# Substitutions in a nanobody designed against SpoIIAA-like

The target was SpoIIAA-like from Halovenus.

Target sequence: MSLDELPFEITHKIKHGVLVADDTEWDGDTEYAEIMEEDWTTKARQSNVKGAVTIFGDKIDLGKETQNHFAEYWGPKADKAGIDRLAFVSDGIKARAVGANIDTAETTVEIFNDVDEAIEWARPE

Starting nanobody, numbered sequentially along the chain: QVQLVESGGRLVQTGGSLRLSCAASGDTFSNYDMGWFRQAPGKEREFVAAISSNGDETYYADSVAGRFTISRDNAKNTVALQMNSLKPEDTAIYYCAAELSTSSTFRWQYWGQGTQVTVSS

Predicted complex (target, then binder):
């Protein structure tokens, strides 16, 4: 499955050992989450990738299904992929809702309101 | 250190209304974003609503939008959740949470003990 099949634009790019997921056009509808997660997981498993940043925009809607999806899948997938640091980027009060239920065993999770700060925090060194 | 104490949870009928309150102490309340979460038995804790430290921004989970209203009173150090048109699926323990608004990271550090809301058919 390919990101090109989504009805919105998503990019997953590796920059300096950090997997940067620009999900700013995603509205939180879990119908497409599996496509996004499959591409993300494939890239996150690369041996030079130890950090990840996921960026949300104004379109995300935190319905119950979306909240449950974050809790069940995103933390565990980062652990399984060997990600040391996982950052979420959102601004305003919405940021408080995005990361609330993400729980991990080994991955450190933080929420930021600035993309450059999140990337710097997530970099391996 | 911030302490949070919720109150107002009780048994109500479907279609009813209920107001929860959370009293905050131990630091300057107006420096904190505030939120409400809920957890039903056997389910993950779920975001309900949040309000910025000055009260200018609110955000609601889709499942409660249009039915619930978060508000705060910085003079009284309280945050409230007005719940209207209650449904059985709103049955849960409701938690108040706080996080410093000026932090560059957005986490919920402080939590209350919860208050039980039960919506009967």
């Amino acid at each position: 499955m390919s990101l090109d099949e989504l009805p919105f634009e998503i990019t997953h790019k590796i920059k300096h050992g950090v997997l940067v997921a620009d999900d700013t056009e995603w509205d939180g509808d879990t119908e497409y989450a599996e496509i996004m997660e499959e591409d993300w997981t494939t890239k996150a498993r690369q041996s030079n990738v130890k950090g990840a940043v996921t960026i949300f925009g104004d379109k995300i809607d935190l319905g119950k299904e979306t909240q449950n999806h974050f809790a069940e899948y995103w933390g565990p997938k980062a652990d399984k992929a060997g990600i040391d640091r996982l950052a979420f980027v959102s601004d305003g009060i919405k940021a408080r809702a995005v990361g609330a239920n993400i729980d991990t065993a080994e991955t450190t999770v933080e929420i930021f309101n600035d993309v450059d700060e999140a990337i710097e925090w997530a970099r391996p060194e | 250190q911030v302490q949070l104490v919720e109150s107002g949870g009780r048994l109500v009928q479907t279609g009813g209304s209920l107001r929860l309150s959370c009293a905050a102490s131990g630091d300057t309340f107006s420096n904190y974003d505030m939120g409400w979460f809920r957890q039903a038995p056997g389910k993950e804790r779920e975001f309900v609503a949040a309000i910025s430290s000055n009260g200018d921004e609110t955000y609601y989970a889709d499942s409660v939008a249009g039915r619930f209203t978060i508000s705060r009173d910085n003079a009284k150090n309280t945050v409230a959740l007005q719940m209207n048109s209650l449904k059985p699926e709103d049955t849960a323990i409701y938690y108040c949470a706080a996080e410093l608004s000026t932090s560059s990271t957005f986490r919920w550090q402080y939590w209350g003990q919860g208050t039980q809301v039960t919506v009967s058919s």

All structures and interface effects described here were predicted by computation, not measured.

## Trial 1: Y59D and S101D

In the binder's CDR2, Y59 hydrogen-bonded to the backbone of target I60 and L62 and lay against L62, K94 and A97. S101, in CDR3, grazed target R96. With both changed to aspartate, the variant underperformed in silico and was dropped. No reliable pose emerged. Loss of the aromatic ring was a plausible cause, although the substitutions were not separated.

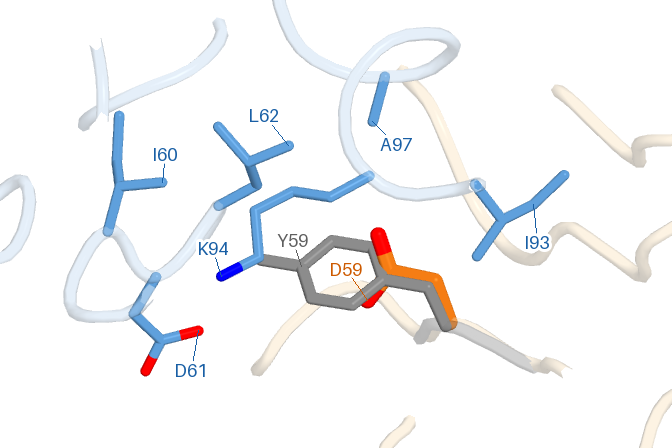
Y59D overlaid on the parent pose, with the old side chain gray, the new one orange and target residues, including I60, L62, K94 and A97, blue. These views use one predicted model apiece and draw its polar contacts as dashes; a bond that most other predictions lack is treated as absent in the text.

## Trial 2: Y59L

The same tyrosine was replaced by leucine alone. The modelled interaction got weaker, so the starting design remained the parent sequence. The variant could not be placed with confidence, suggesting that an aliphatic side chain did not replace the ring and its hydroxyl.

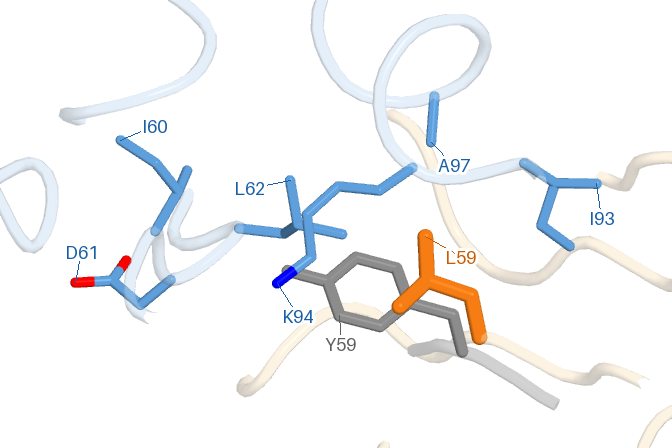
Y59L beside target I60, L62, K94 and A97.

## Trial 3: E99G and F106H

In CDR3, E99 rested against target R96 and F106 against target I111. The double substitution was expected to give a much stronger binder and became the parent sequence.

G99 formed a backbone hydrogen bond to target R96. H106 contacted target A95, R96, I111, F112 and N113, with hydrogen bonds to R96, I111 and N113. Binder T105 traded its bond to target R96 for one to E110, and binder R107 gained bonds to target R96 and V109. Glycine may have let the loop settle while histidine added polar contacts, but neither was tested alone.

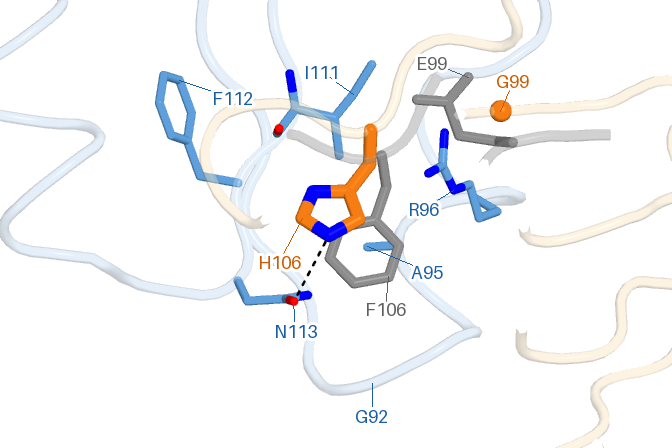
F106H and E99G with target A95, R96, I111, F112 and N113.

## Trial 4: R107E

R107, in CDR3, hydrogen-bonded to target R96 and the V109 backbone and touched I111. Reversing its charge was predicted to be very harmful, and the parent sequence was kept. The pose became uncertain. Glutamate's side chain cannot donate a bond to a backbone carbonyl, and it may have been repelled by target E110.

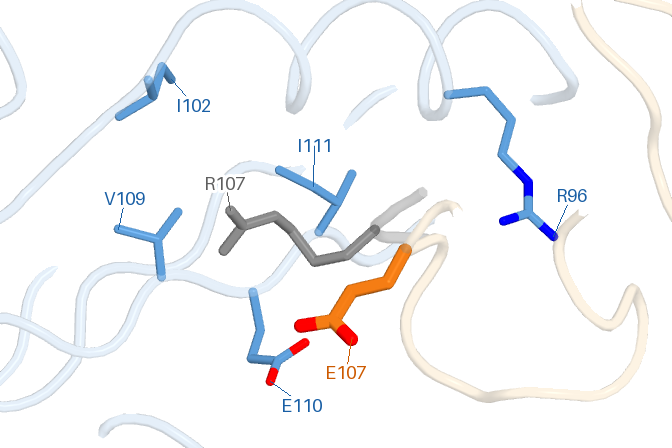
R107E near target R96, V109, E110 and I111.

## Trial 5: S52P and S101I

S52 in CDR2 and S101 in CDR3 only brushed target I93 and R96, respectively. The variant carrying proline and isoleucine underperformed in silico and was set aside. P52 packed against target I93, while I101 stayed marginal. Binder E57 lost its contact with target I93, Y59 its bond to target I60, and R107 its packing with target I111. Proline may have distorted CDR2 at its neighbours' expense.

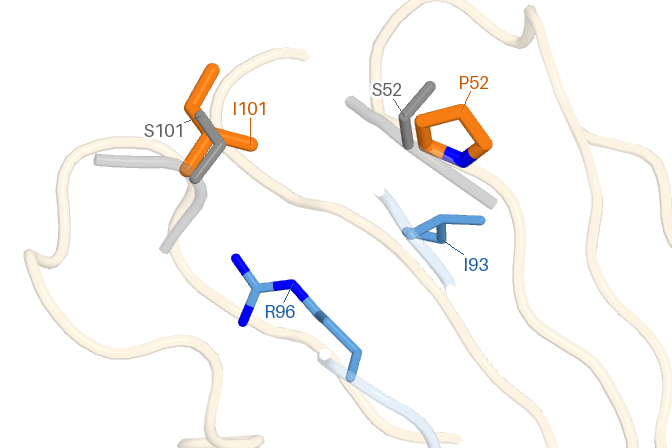
S52P and S101I with target I93 and R96.

## Trial 6: S52Y and W108N

Tyrosine replaced S52 beside target I93, and asparagine replaced W108, a CDR3 residue that lay on target R96 and hydrogen-bonded to its backbone. The modelled interaction got much weaker, and neither substitution was kept. With no dependable pose, crowding at position 52 and loss of the indole both remained possible causes.

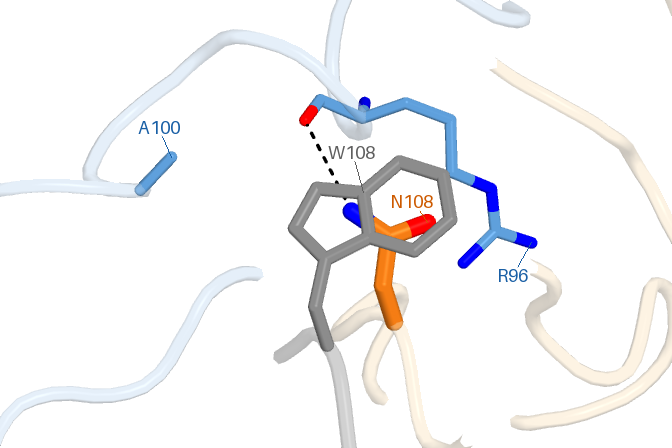
W108N beside target R96 and A100.

## Trial 7: T105R

T105, in CDR3, hydrogen-bonded to target E110 and contacted E110 and F112. The arginine variant outperformed the parent sequence in silico and replaced it.

R105 kept the packing but not the hydrogen bond. Binder S104 gained a bond to target E117, and R107 gained contact with target V109. Binder Y59 and H106 each lost a bond to the target backbone, at I60 and I111. A positive charge may have suited this acidic patch, although R105 formed no salt bridge.

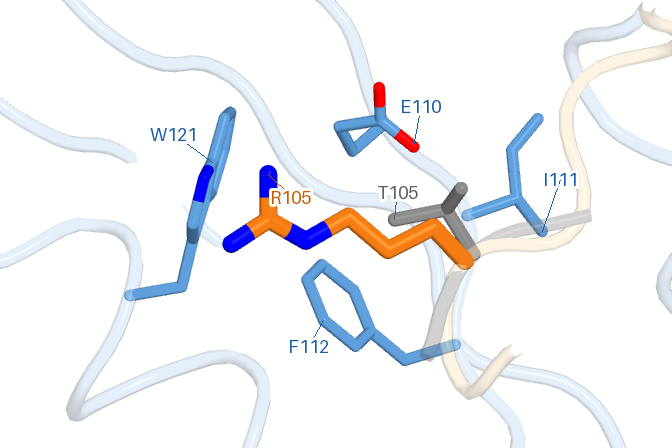
T105R with target E110, I111, F112 and W121.

## Trial 8: Y59M and G99L

Binder Y59 still lay against target L62, K94 and A97, and the G99 backbone bonded to target R96. Substituting methionine and leucine was expected to give a far weaker binder, and the variant was discarded. Its placement was unresolved. Ring loss would fit the earlier Y59 trials, but bulk at position 99 could also have disturbed CDR3.

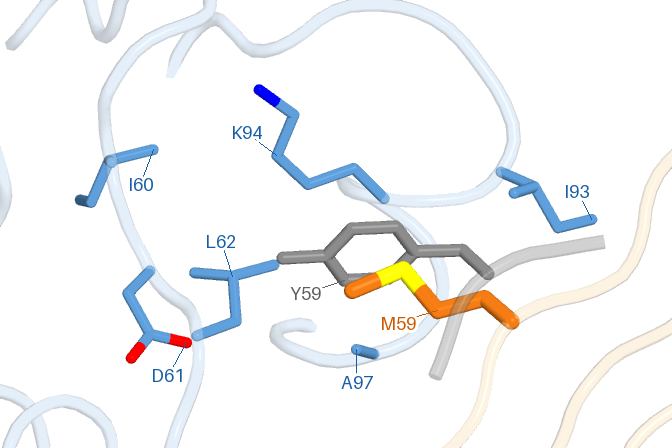
Y59M near target L62, K94 and A97.

## Trial 9: R105H and W108I

In CDR3, R105 contacted target E110 and F112, while W108 engaged target R96. Changing them to histidine and isoleucine was predicted to be very harmful, leaving the parent sequence unchanged. H105 kept its neighbours and reached target W121, but I108 lost the hydrogen bond and most contact with target R96. Removal of the indole, shared with trial 6, was the likelier cause.

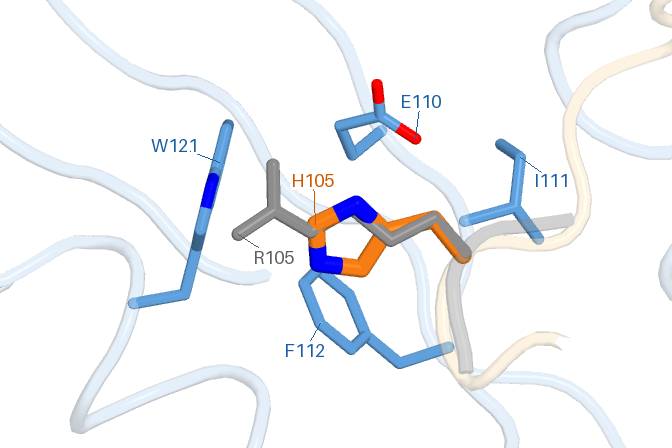
R105H beside target E110, F112 and W121.

## Trial 10: Y59F and S101N

This trial removed the hydroxyl of binder Y59, which sat against target L62, K94 and A97, and enlarged S101 at the edge of target R96. The variant greatly underperformed in silico and was not retained. F59 preserved the packing and binder N101 remained peripheral. Binder H106 lost contact with target A95, while S104 gained contact with target F112. These small shifts did not explain so large an effect.

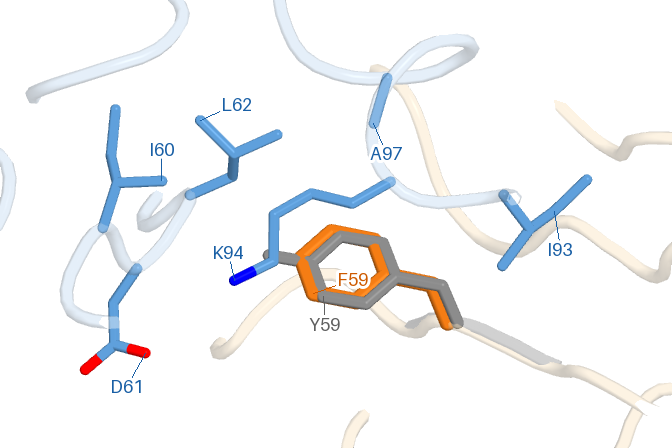
Y59F with target I60, L62, K94 and A97.

## Trial 11: R105I and H106A

Binder R105 touched target E110 and F112, and H106 spanned target A95, R96 and I111 through N113. With isoleucine and alanine in their places, the modelled interaction became much weaker, and the parent sequence stood. I105 kept the packing. A106 kept its backbone bonds but no longer reached target F112 or N113, suggesting that side-chain reach mattered, although the lost charge at position 105 may have contributed.

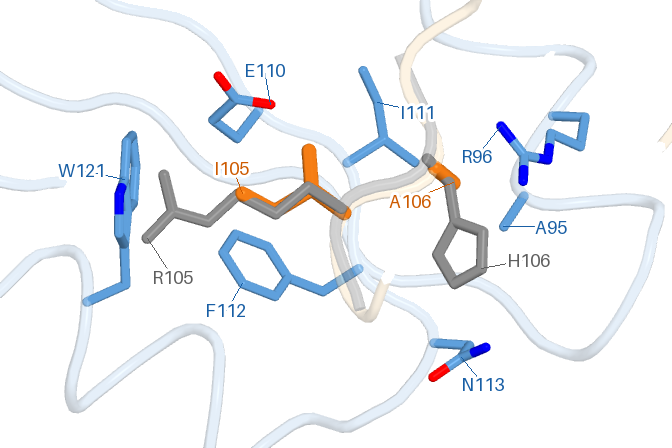
H106A and R105I with target R96, E110, I111, F112 and N113.

## Trial 12: S103R and Q109E

Neither S103 nor Q109, both in CDR3, contacted the target consistently. Introducing arginine and glutamate was predicted to be very harmful, and both were dropped. R103 formed a salt bridge with target E117, while E109 made no lasting contact. Binder S104 lost its bond to E117, and H106 its contact with target A95. The new bridge may have pulled the loop out of position.

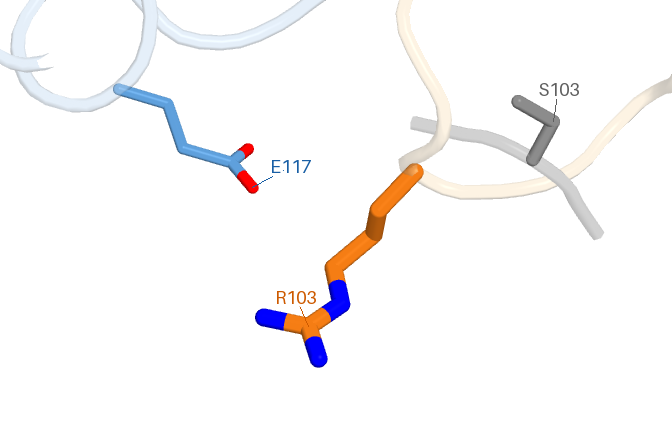
S103R with target E117.

## Trial 13: S52W

Tryptophan replaced S52, the CDR2 residue that grazed target I93. This variant was expected to be a much weaker binder and was rejected. No convincing pose was found, plausibly because there was too little room for a large ring.

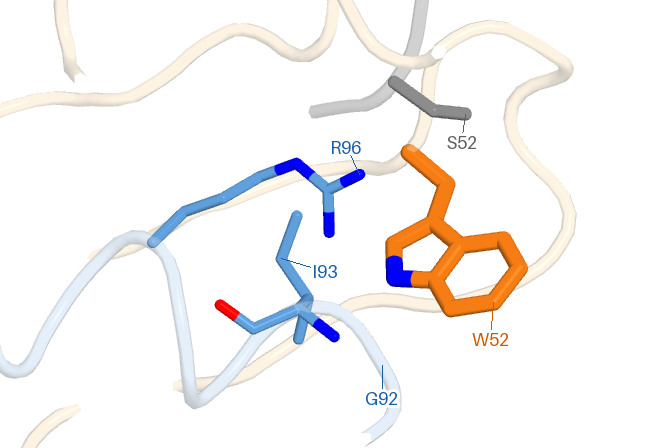
S52W beside target G92, I93 and R96.

## Trial 14: R107Y

Binder R107 bonded to target R96 and V109 and lay along V109, E110 and I111. The tyrosine variant underperformed by a wide margin in silico and was not carried forward. Its binding geometry was uncertain. As with R107E, the result suggested a preference for a flexible, positive side chain near target E110.

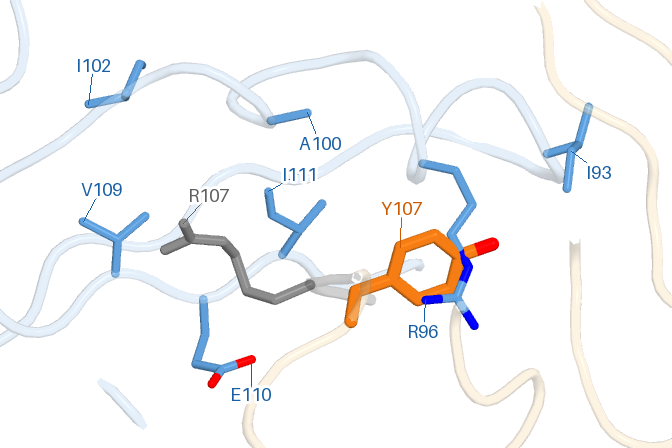
R107Y overlaid on the parent pose, near target R96, V109, E110 and I111.

## Trial 15: G99I and R105I

Isoleucine replaced both G99, whose backbone bonded to target R96, and R105, which contacted target E110 and F112. The modelled interaction got far weaker, so the parent sequence was retained. I99 touched target R96 without the bond, and I105 kept its packing. Binder S104 and H106 gained hydrogen bonds, but binder D33, E44 and R45 lost contacts with target R96, A71 and N101, respectively. Bulk at position 99 may have shifted the nanobody, though its effect was not isolated.

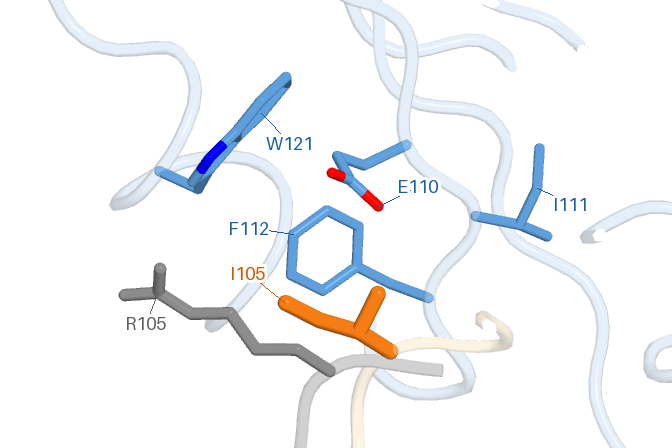
R105I beside target E110, F112 and W121.

## Trial 16: H106L and R107K

In CDR3, H106 hydrogen-bonded to target R96, I111 and N113, and R107 to target R96 and V109. Leucine and lysine together were predicted to be helpful and were kept. L106 still reached target F112 and N113 and paired with the I111 backbone, but lost the N113 bond and A95 contact. K107 lost contact with target V109. Both retained backbone bonds to target R96 and added ones to E110, which may have outweighed the losses.

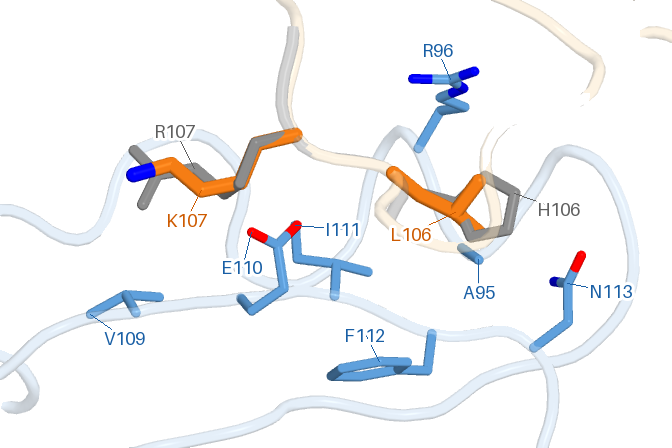
H106L and R107K with target R96, V109, E110, I111, F112 and N113.

## The design carrying E99G, T105R, F106L and R107K

The best design came from trial 16 and was expected to be a much stronger binder than the starting nanobody.

Final sequence: QVQLVESGGRLVQTGGSLRLSCAASGDTFSNYDMGWFRQAPGKEREFVAAISSNGDETYYADSVAGRFTISRDNAKNTVALQMNSLKPEDTAIYYCAAGLSTSSRLKWQYWGQGTQVTVSS

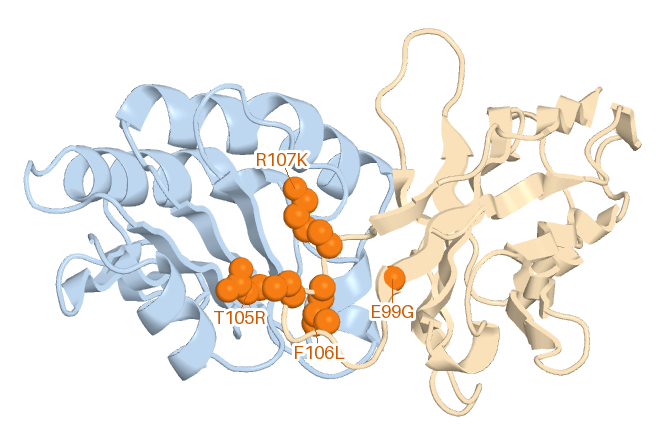
The final complex, with the target pale blue, the binder pale orange and side chains that differ from the start as orange spheres.

The predictions favored a CDR3 whose backbone bonded to target R96 and the strand at E110 and I111. That arrangement went with glycine at binder position 99, arginine at 105, histidine or leucine at 106 to reach target F112 and N113, a flexible positive residue at 107, and tryptophan at 108 against target R96. Outside CDR3, they favored tyrosine at 59 and a small serine at 52. Salt bridges from binder D33 and E46 to target R96 and K64 were present but untested.

The clearest things to avoid, from single substitutions, were leucine at 59, tryptophan at 52, and glutamate or tyrosine at 107. Paired substitutions also argued, less directly, against bulk at 99, alanine at 106, replacing W108, and adding charges at 103 and 109.